# Side-chain changes in a nanobody against a Nitrospirota phosphatase

Target, a protein-tyrosine-phosphatase from Nitrospirota: MSNSKTSCLSMQDLSIEKKTKILTVCTGNICRSPMAEGILRMIFQAHPSIVVSSAGTHALEGNPATEFSVLASMEKGIDITGHRARPLDGALIRSSSIILCMEPAHVEWLISLESSVYERVYNLADFSETTGSKRKIADPYGCSLREYRLCFAEINKCIHNFIVVGREKNLL

Starting nanobody (VHH): QVQLQESGGGLVQAGGSLRLSCAASGSLFSKAFMGWYRQAPGKQREFVAISFEDINIAAGSVKGRFTISRDNAKNTVYLQMNSLEPEDTAVYYCNVRQGYVKYWGQGTQVTVSA

The predicted pose of the binder on its target:
């Protein structure tokens, strides 16, 4: 019997690099989480060890980000036109180092599927400068471009606060 | 600032029950993860149970025997421990987390005699 598998364990085949995988999550993966993904990709564009993706608890696979999400992002130099929605599943949850949710309902959905990851799951609104009064980043779906811009700005602020504290705690 | 006060520990015979309480001071209790961990002598601290919003989950090792619950009006989380075994002997810690901020109680000793 030939042992053909041993030749596949070269240093190149040991492709598991120590990467920090950040996953952003919302319901449909067409408004909030694609904008959050775009912001994170821009921030970490020079950091190949950090991989960013997004998913939805109830996403219709393949849907593009909404037009207003694209416009709000593009106004800040962030291109999410290539985004395609995907559903969240257990494997994606387990492989993620950090999971950023837009509201408590997303957090509940995640820990109901994979309770072991609760220490890695964060409600992004907890990082708002108005902490204590905000429970979620409101879903702009069906609203005006103005509401998408406000949503983008809130996500951006929370992400920056998250990163500052994350670096202080050696998570990023 | 959140402060945590555990109570309800003590000595109990195997097969008995105890109810641990953890009262939290401060605001936004209903938005936080609240839970219980335990640490036996010479062992790493381990997860026991977590409560978040309407979700209550116990670790597999204590599932069916331990139940976590919370009373948001009293800012209190409870751990009901039934059918206690000597292996449950540990210091039990209350934990509250919101965002990156974690608060730990000082711990309460639970000792289960054979």
């Amino acid at each position: 019997m030939s042992n053909s598998k041993t030749s596949c364990l070269s240093m190149q085949d040991l492709s598991i690099e120590k990467k920090t995988k950040i996953l952003t999550v919302c319901t449909g993966n067409i408004c909030r989480s694609p904008m959050a993904e775009g912001i994170l990709r821009m921030i970490f564009q020079a950091h190949p060890s950090i991989v960013v993706s997004s998913a939805g608890t109830h996403a219709l696979e393949g849907n593009p980000a909404t037009e207003f999400s694209v416009l709000a992002s593009m106004e800040k130099g962030i291109d999410i036109t290539g985004h395609r929605a995907r559903p969240l599943d257990g494997a994606l949850i387990r492989s993620s180092s950090i999971i950023l949710c837009m509201e408590p309902a997303h957090v509940e959905w995640l820990i109901s599927l994979e309770s072991s990851v609760y220490e890695r799951v964060y409600n992004l609104a907890d990082f708002s400068e108005t902490t204590g009064s905000k429970r979620k980043i409101a879903d702009p779906y069906g609203c005006s471009l103005r509401e998408y811009r406000l949503c983008f700005a809130e996500i951006n602020k929370c992400i920056h606060n998250f990163i500052v504290v994350g670096r202080e705690k050696n998570l990023l | 600032q959140v402060q945590l006060q555990e109570s309800g520990g003590g000595l109990v015979q195997a097969g008995g029950s105890l109810r641990l309480s953890c009262a939290a001071s401060g605001s936004l209790f209903s938005k936080a993860f609240m839970g219980w961990y335990r640490q036996a002598p010479g062992k790493q601290r381990e997860f026991v149970a977590i409560s978040f919003e309407d979700i209550n989950i116990a670790a597999g090792s204590v599932k069916g025997r331990f139940t976590i619950s919370r009373d948001n009006a009293k800012n209190t989380v409870y751990l009901q421990m039934n059918s206690l075994e000597p292996e449950d002997t540990a210091v039990y810690y209350c934990n509250v987390r919101q965002g990156y901020v974690k608060y730990w109680g000082q711990g309460t000793q639970v000792t289960v005699s054979a």

Numbering is sequential along each chain; residues named here from 104 upward are the target's, and lower ones the binder's. The site included a helical surface around Val107, Glu108, Ile111 and Tyr118, strand residues Val121 and Tyr122, nearby Asp126, Phe127 and Val165, and the loop residue Arg135.

All structures and binding effects were computed, not measured. Each step was compared with the working design, the best up to that point.

## Step 1: Phe33→Gln, Gly99→Glu

Phe33 in CDR1 lay against Val107 and Tyr118, and the backbone of Gly99 in CDR3 hydrogen-bonded to Asp126. The changes were predicted to weaken binding greatly. No reliable pose emerged. Glu99 may have been repelled by Asp126, though its effect was inseparable from that of Gln33.

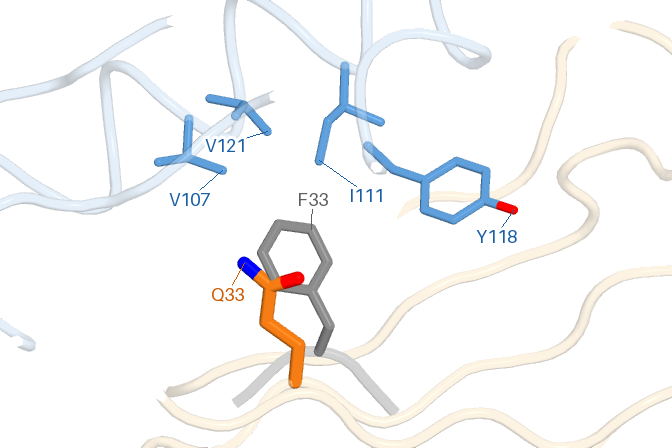
Phe33→Gln (old side chain gray, new orange) beside target Val107, Ile111, Tyr118 and Val121 (blue). Each close-up shows one of several predicted models, with close polar atoms joined by dashes; the text goes by what most predictions agree on, which may be fewer bonds.

## Step 2: Phe52→His, Ile57→His, Arg97→Phe

In CDR2, Phe52 touched Pro104, Val107, Glu108 and Ile111, and Ile57 touched Ile111 and Ser115. Arg97 in CDR3 hydrogen-bonded to the backbone of Tyr118 and Val121. Predicted target engagement fell sharply, leaving the pose uncertain. Phenylalanine cannot donate arginine's hydrogen bonds, and the histidines probably suited the nonpolar patch poorly.

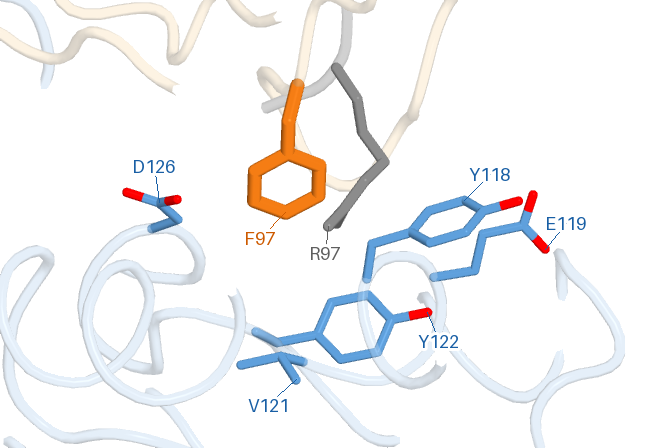
Arg97→Phe near Tyr118, Val121 and Tyr122.

## Step 3: Lys31→Asp, Gly99→Lys

Lys31 in CDR1 hydrogen-bonded to the Lys134 backbone and rested against Arg135; Gly99 bonded to Asp126. The pair stabilized the modelled complex and entered the working design. Asp31 formed a salt bridge with Arg135, and Lys99 lay against Asp126. Both now faced opposite charges, which plausibly explained the gain.

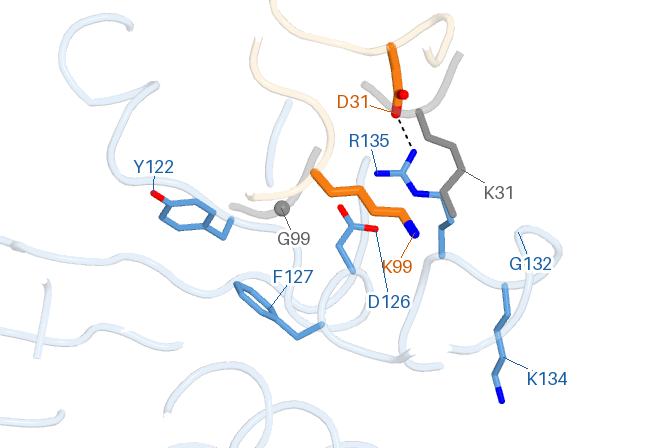
Lys31→Asp and Gly99→Lys with Asp126, Lys134 and Arg135.

## Step 4: Ile55→Val, Ile57→Leu

These CDR2 isoleucines contacted Ile111 and Ser115, respectively. With both replaced, binding was expected to be poorer, and the working design stood. Val55 touched Glu108 instead, while Leu57 reached Ile111 and Ser115. The contacts offered no clear explanation.

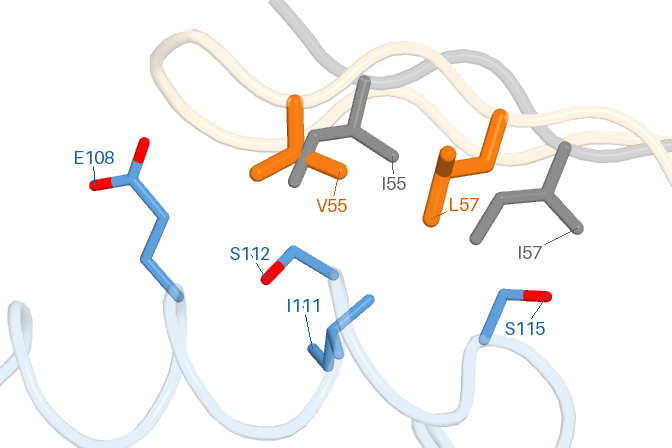
Ile55→Val and Ile57→Leu beside Glu108, Ile111 and Ser115.

## Step 5: Phe52→Tyr, Asn95→Ser

Phe52 covered Val107, Glu108 and Ile111; Asn95 in CDR3 had no lasting target contact. The changes strengthened predicted binding and were kept. Tyr52 held the same partners, and Ser95 stayed clear of the target. Phe33 gained Val107 and Val121, while Asp31 lost its salt bridge and neared Asp126. Better overall seating may have helped, but neither change could be credited alone.

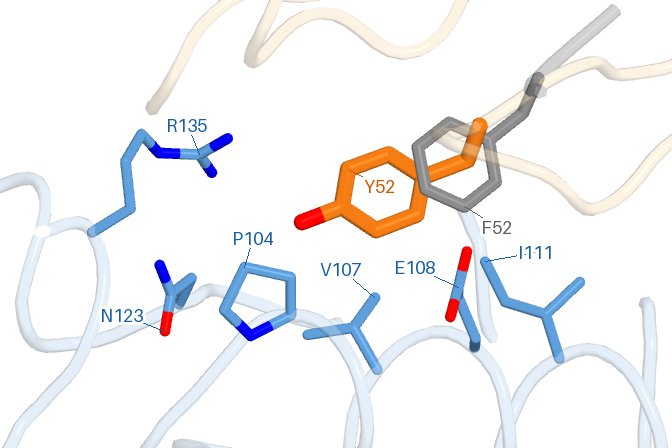
Phe52→Tyr beside Val107, Glu108 and Ile111.

## Step 6: Tyr52→Ser, Ile55→Tyr

Tyr52 spanned Val107, Glu108 and Ile111, and Ile55 met Glu108. Computed engagement was far below that of the working design. Ser52 made no steady contact, and Tyr55 touched only Glu108. Serine was probably too small to cover the patch, and a ring at 55 did not stand in for the one removed.

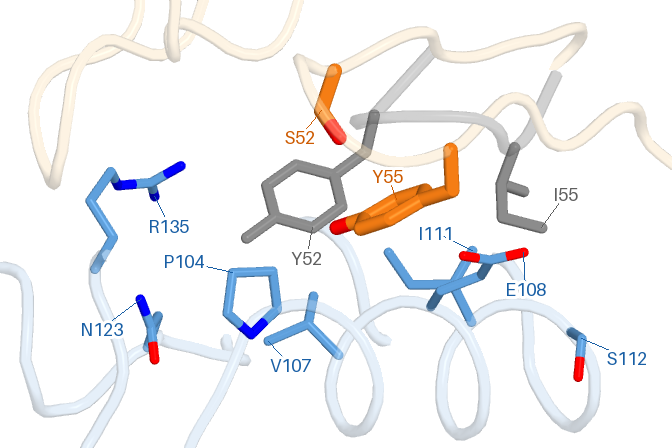
Tyr52→Ser and Ile55→Tyr near Val107, Glu108 and Ile111.

## Step 7: Phe33→His, Tyr52→Lys

Phe33 contacted Val107, Ile111, Tyr118 and Val121, sharing the first two with Tyr52. The changes strongly destabilized the predicted complex, and no dependable pose remained. Lysine might have paired with Glu108, but its flexible chain was probably a poor substitute for a flat ring.

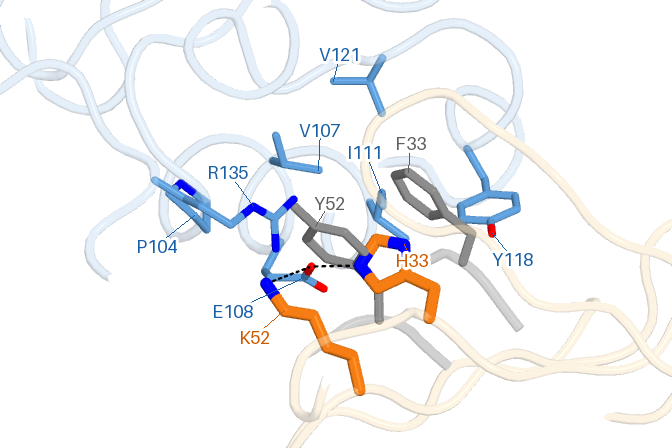
Phe33→His and Tyr52→Lys near Val107, Glu108, Ile111 and Tyr118.

## Step 8: Ile57→Val, Lys99→Phe, Tyr100→Leu

Ile57 touched Ile111, and Lys99 touched Asp126 and Phe127. Tyr100 in CDR3 sat among Tyr122, Phe127, Phe162, Val165, Gly166, Lys169 and Leu171, hydrogen-bonding to the backbone of Phe162 and Gly166. Binding was expected to be much poorer. Val57 kept Ile111, but Phe99 lost Asp126, and Leu100 lost Phe127, Phe162 and Gly166, including both hydrogen bonds. The CDR3 losses seemed the likelier cause.

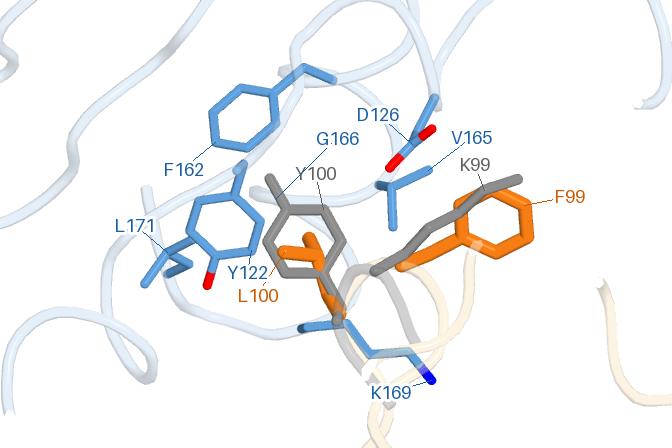
Tyr100→Leu and Lys99→Phe with Tyr122, Asp126, Phe162 and Val165.

## Step 9: Glu53→Trp, Arg97→Tyr

Glu53 in CDR2 touched Pro104 and salt-bridged to Arg135, but lay near the like-charged Glu108. Arg97 bonded to the Tyr118 and Val121 backbone and touched Glu119. The changes weakened predicted binding. Trp53 rested on Pro104, Lys134 and Arg135, and Tyr97 hydrogen-bonded to Tyr122 and the Glu119 backbone. The two bulky rings may have displaced the binder, since Phe33 lost Ile111 and Val121.

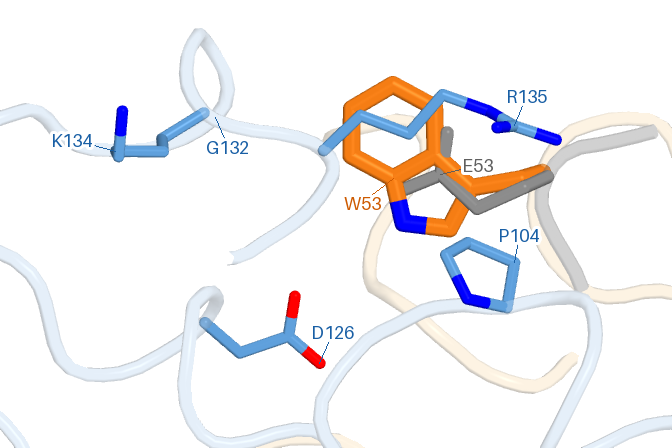
Glu53→Trp near Pro104, Lys134 and Arg135, with the old binder laid onto the new pose.

## Step 10: Tyr52→Asp, Ile57→Arg, Tyr100→Phe

Tyr52 and Ile57 shared Ile111, while Tyr100 occupied the pocket around Phe127 and Val165. Modelled engagement dropped steeply, with no trustworthy pose. Asp52 would have brought a negative charge toward Glu108, and Phe100 lacked the hydrogen-bonding hydroxyl. With Arg57 also present, the cost of each was unknown.

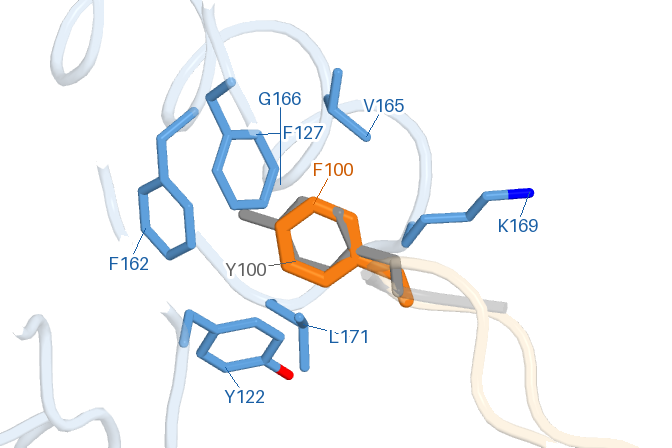
Tyr100→Phe among Phe127, Phe162, Val165 and Gly166.

## Step 11: Asp31→Glu, Phe33→Pro, Tyr52→Leu

Asp31 lay near Asp126, while Phe33 and Tyr52 both covered Val107 and Ile111. The computed complex was severely destabilized and could not be placed reliably. Both rings were gone from that patch, and proline may also have distorted the binder's backbone.

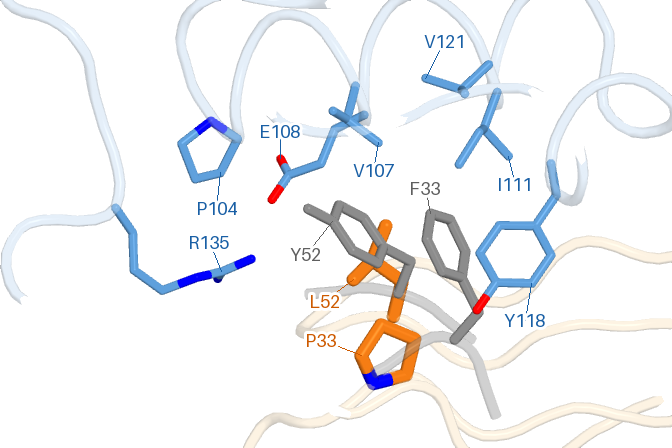
Tyr52→Leu and Phe33→Pro near Val107, Ile111 and Tyr118.

## Step 12: Tyr52→Leu, Tyr100→Asp

The tyrosines occupied separate patches, one around Ile111 and one around Phe127. Binding was expected to be far poorer, and the pose was unresolved. Burying aspartate in a largely nonpolar pocket would probably be costly, though Leu52 may have contributed too.

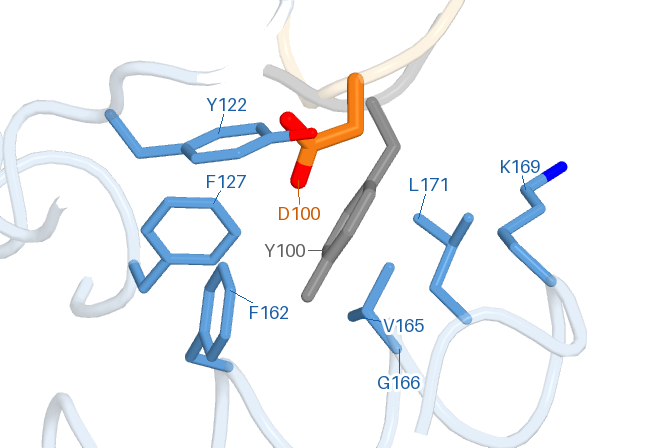
Tyr100→Asp near Tyr122, Phe127 and Val165, with the variant laid onto the earlier pose.

## Step 13: Tyr52→Met, Tyr100→Val

Tyr52 lay on the Val107–Ile111 helix, and Tyr100 reached from Tyr122 to Leu171. The changes greatly weakened predicted binding and gave no convincing pose. Both replacements were nonpolar, suggesting that hydrophobicity alone was insufficient at one or both positions.

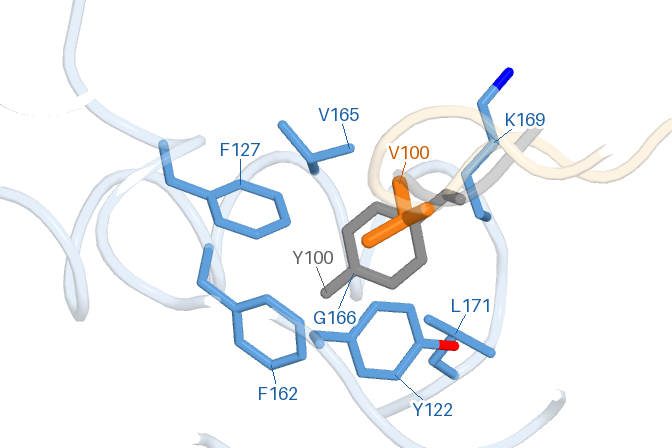
Tyr100→Val among Tyr122, Phe127, Val165 and Leu171.

## Step 14: Glu53→Leu, Ile55→Val

Glu53 contacted Pro104 and sat between the attraction of Arg135 and the repulsion of Glu108, which Ile55 also touched. Predicted engagement improved greatly, and this became the working design. Leu53 lay against Pro104 and Glu108, Val55 reached Glu108, Ile111 and Ser112, and Asp31 regained its salt bridge with Arg135.

Relieving the repulsion probably helped, though the bulkier Trp53 had also done so without a net gain. Val55 had accompanied a loss in step 4, so its contribution remained uncertain.

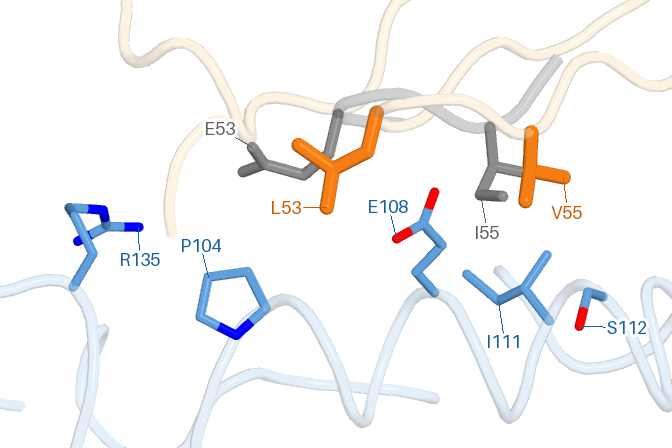
Glu53→Leu and Ile55→Val beside Pro104, Glu108, Ile111 and Ser112.

## Step 15: Asp31→Glu, Phe33→Ile

Asp31 touched Pro104 and paired with Arg135, though it remained near Asp126. Phe33 contacted Val107, Ile111 and Tyr118. The changes strongly destabilized the modelled complex. Glu31 kept only Pro104, and Ile33 merely grazed Ile111 and Tyr118. Both may have fitted poorly, but a lost salt bridge had been tolerated in step 5.

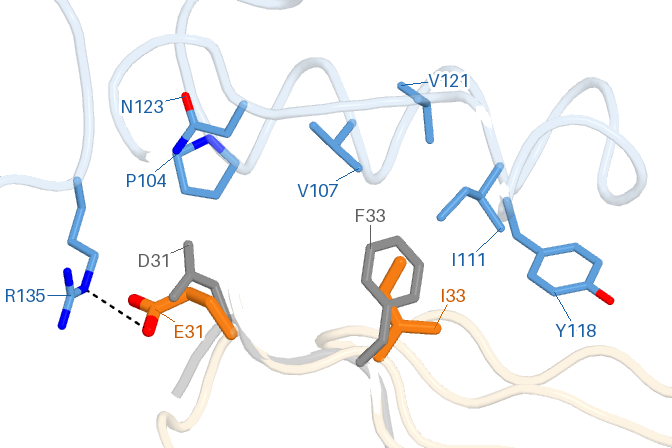
Asp31→Glu and Phe33→Ile with Pro104, Ile111, Tyr118 and Arg135.

## Step 16: Asp54→Arg, Ala58→Glu

In CDR2, Asp54 hydrogen-bonded through its backbone to Glu108 despite their like charges, and Ala58 had no steady contact. Binding was expected to be comparable, and the changes were not kept. Arg54 retained the backbone bond and added a salt bridge to Glu108, while Glu58 found no partner. The bridge may have been worth little in water, or been offset by Glu58.

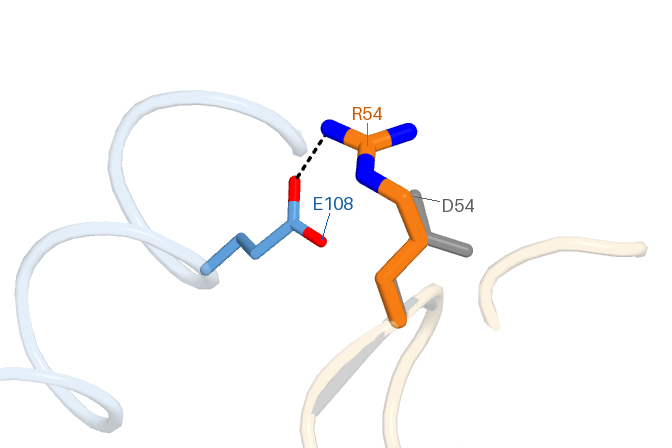
Asp54→Arg beside Glu108.

## Step 17: Phe33→Gly, Ile57→Asn, Lys102→Arg

Phe33 contacted Val107, Ile111 and Tyr118, Ile57 touched Ser115, and Lys102 in CDR3 salt-bridged to Glu119. The changes strengthened predicted binding and joined the working design. Gly33 only brushed Tyr118, and Arg102 scarcely reached Glu119. Asn57 kept Ser115 and hydrogen-bonded to the backbone of Ile111 and Ser112, while framework Phe47 gained Ser115 and Ser116.

The new hydrogen bonds, perhaps with room freed by glycine, may have outweighed the losses. The Phe33 ring was dispensable here, so its absence alone might not explain the earlier drops.

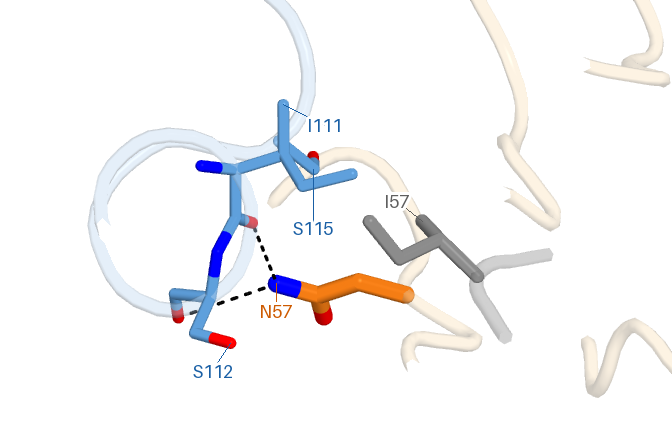
Ile57→Asn beside Ile111, Ser112 and Ser115.

## Step 18: Tyr52→Glu, Arg97→Trp

Tyr52 covered Val107, Glu108, Ile111 and Tyr118. Arg97 lay against Tyr118 and Tyr122 and bonded to the Tyr118 and Val121 backbone. Computed engagement was drastically reduced, with no credible pose. Glu52 was probably repelled by Glu108, and tryptophan was unlikely to reproduce arginine's hydrogen bonds.

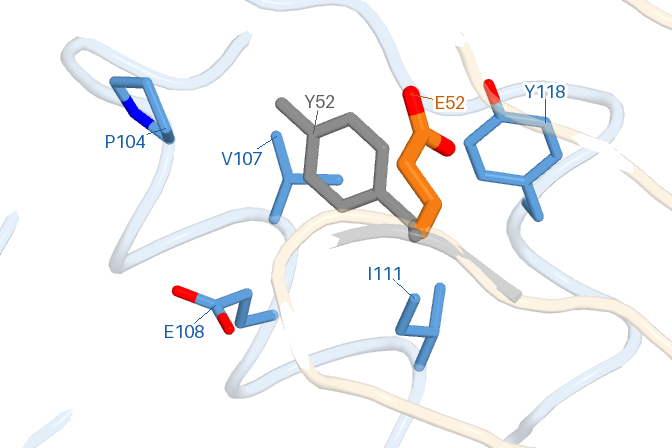
Tyr52→Glu near Val107, Glu108, Ile111 and Tyr118, with the variant laid onto the earlier pose.

## The final design

The best design came from step 17 and also carried the changes of steps 3, 5 and 14. Its interface was modelled with confidence, and its predicted binding was far better than at the start.

Final sequence: QVQLQESGGGLVQAGGSLRLSCAASGSLFSDAGMGWYRQAPGKQREFVAISYLDVNNAAGSVKGRFTISRDNAKNTVYLQMNSLEPEDTAVYYCSVRQKYVRYWGQGTQVTVSA

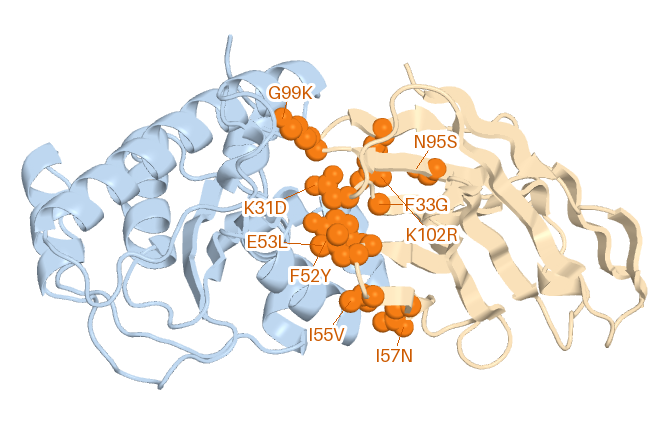
The final complex, target pale blue and binder pale orange, with side chains that differ from the start as orange spheres.

## What this target wants from a binder

The predictions favored three anchors: a tyrosine or phenylalanine at 52 over Val107 and Ile111, arginine at 97 bonding to the Tyr118 and Val121 backbone, and tyrosine at 100 against Tyr122, Phe127 and Val165. Every design that departed from these fared worse, although always with other changes present.

Around them, the models favored aspartate at 31 facing Arg135, lysine at 99 beside Asp126, moderately sized nonpolar residues at 53 and 55 along Glu108, and asparagine at 57 bonding to the helix backbone. Framework Tyr37 and Phe47 added contact with Glu119, Ser115 and Ser116. Position 33 accepted phenylalanine or, in the final setting, glycine.

The predictions argued against acidic side chains at 52, 53, 99 and 100, smaller or flexible substitutes for the anchoring rings, and aromatics at 97. They also suggested that an extra salt bridge need not improve binding.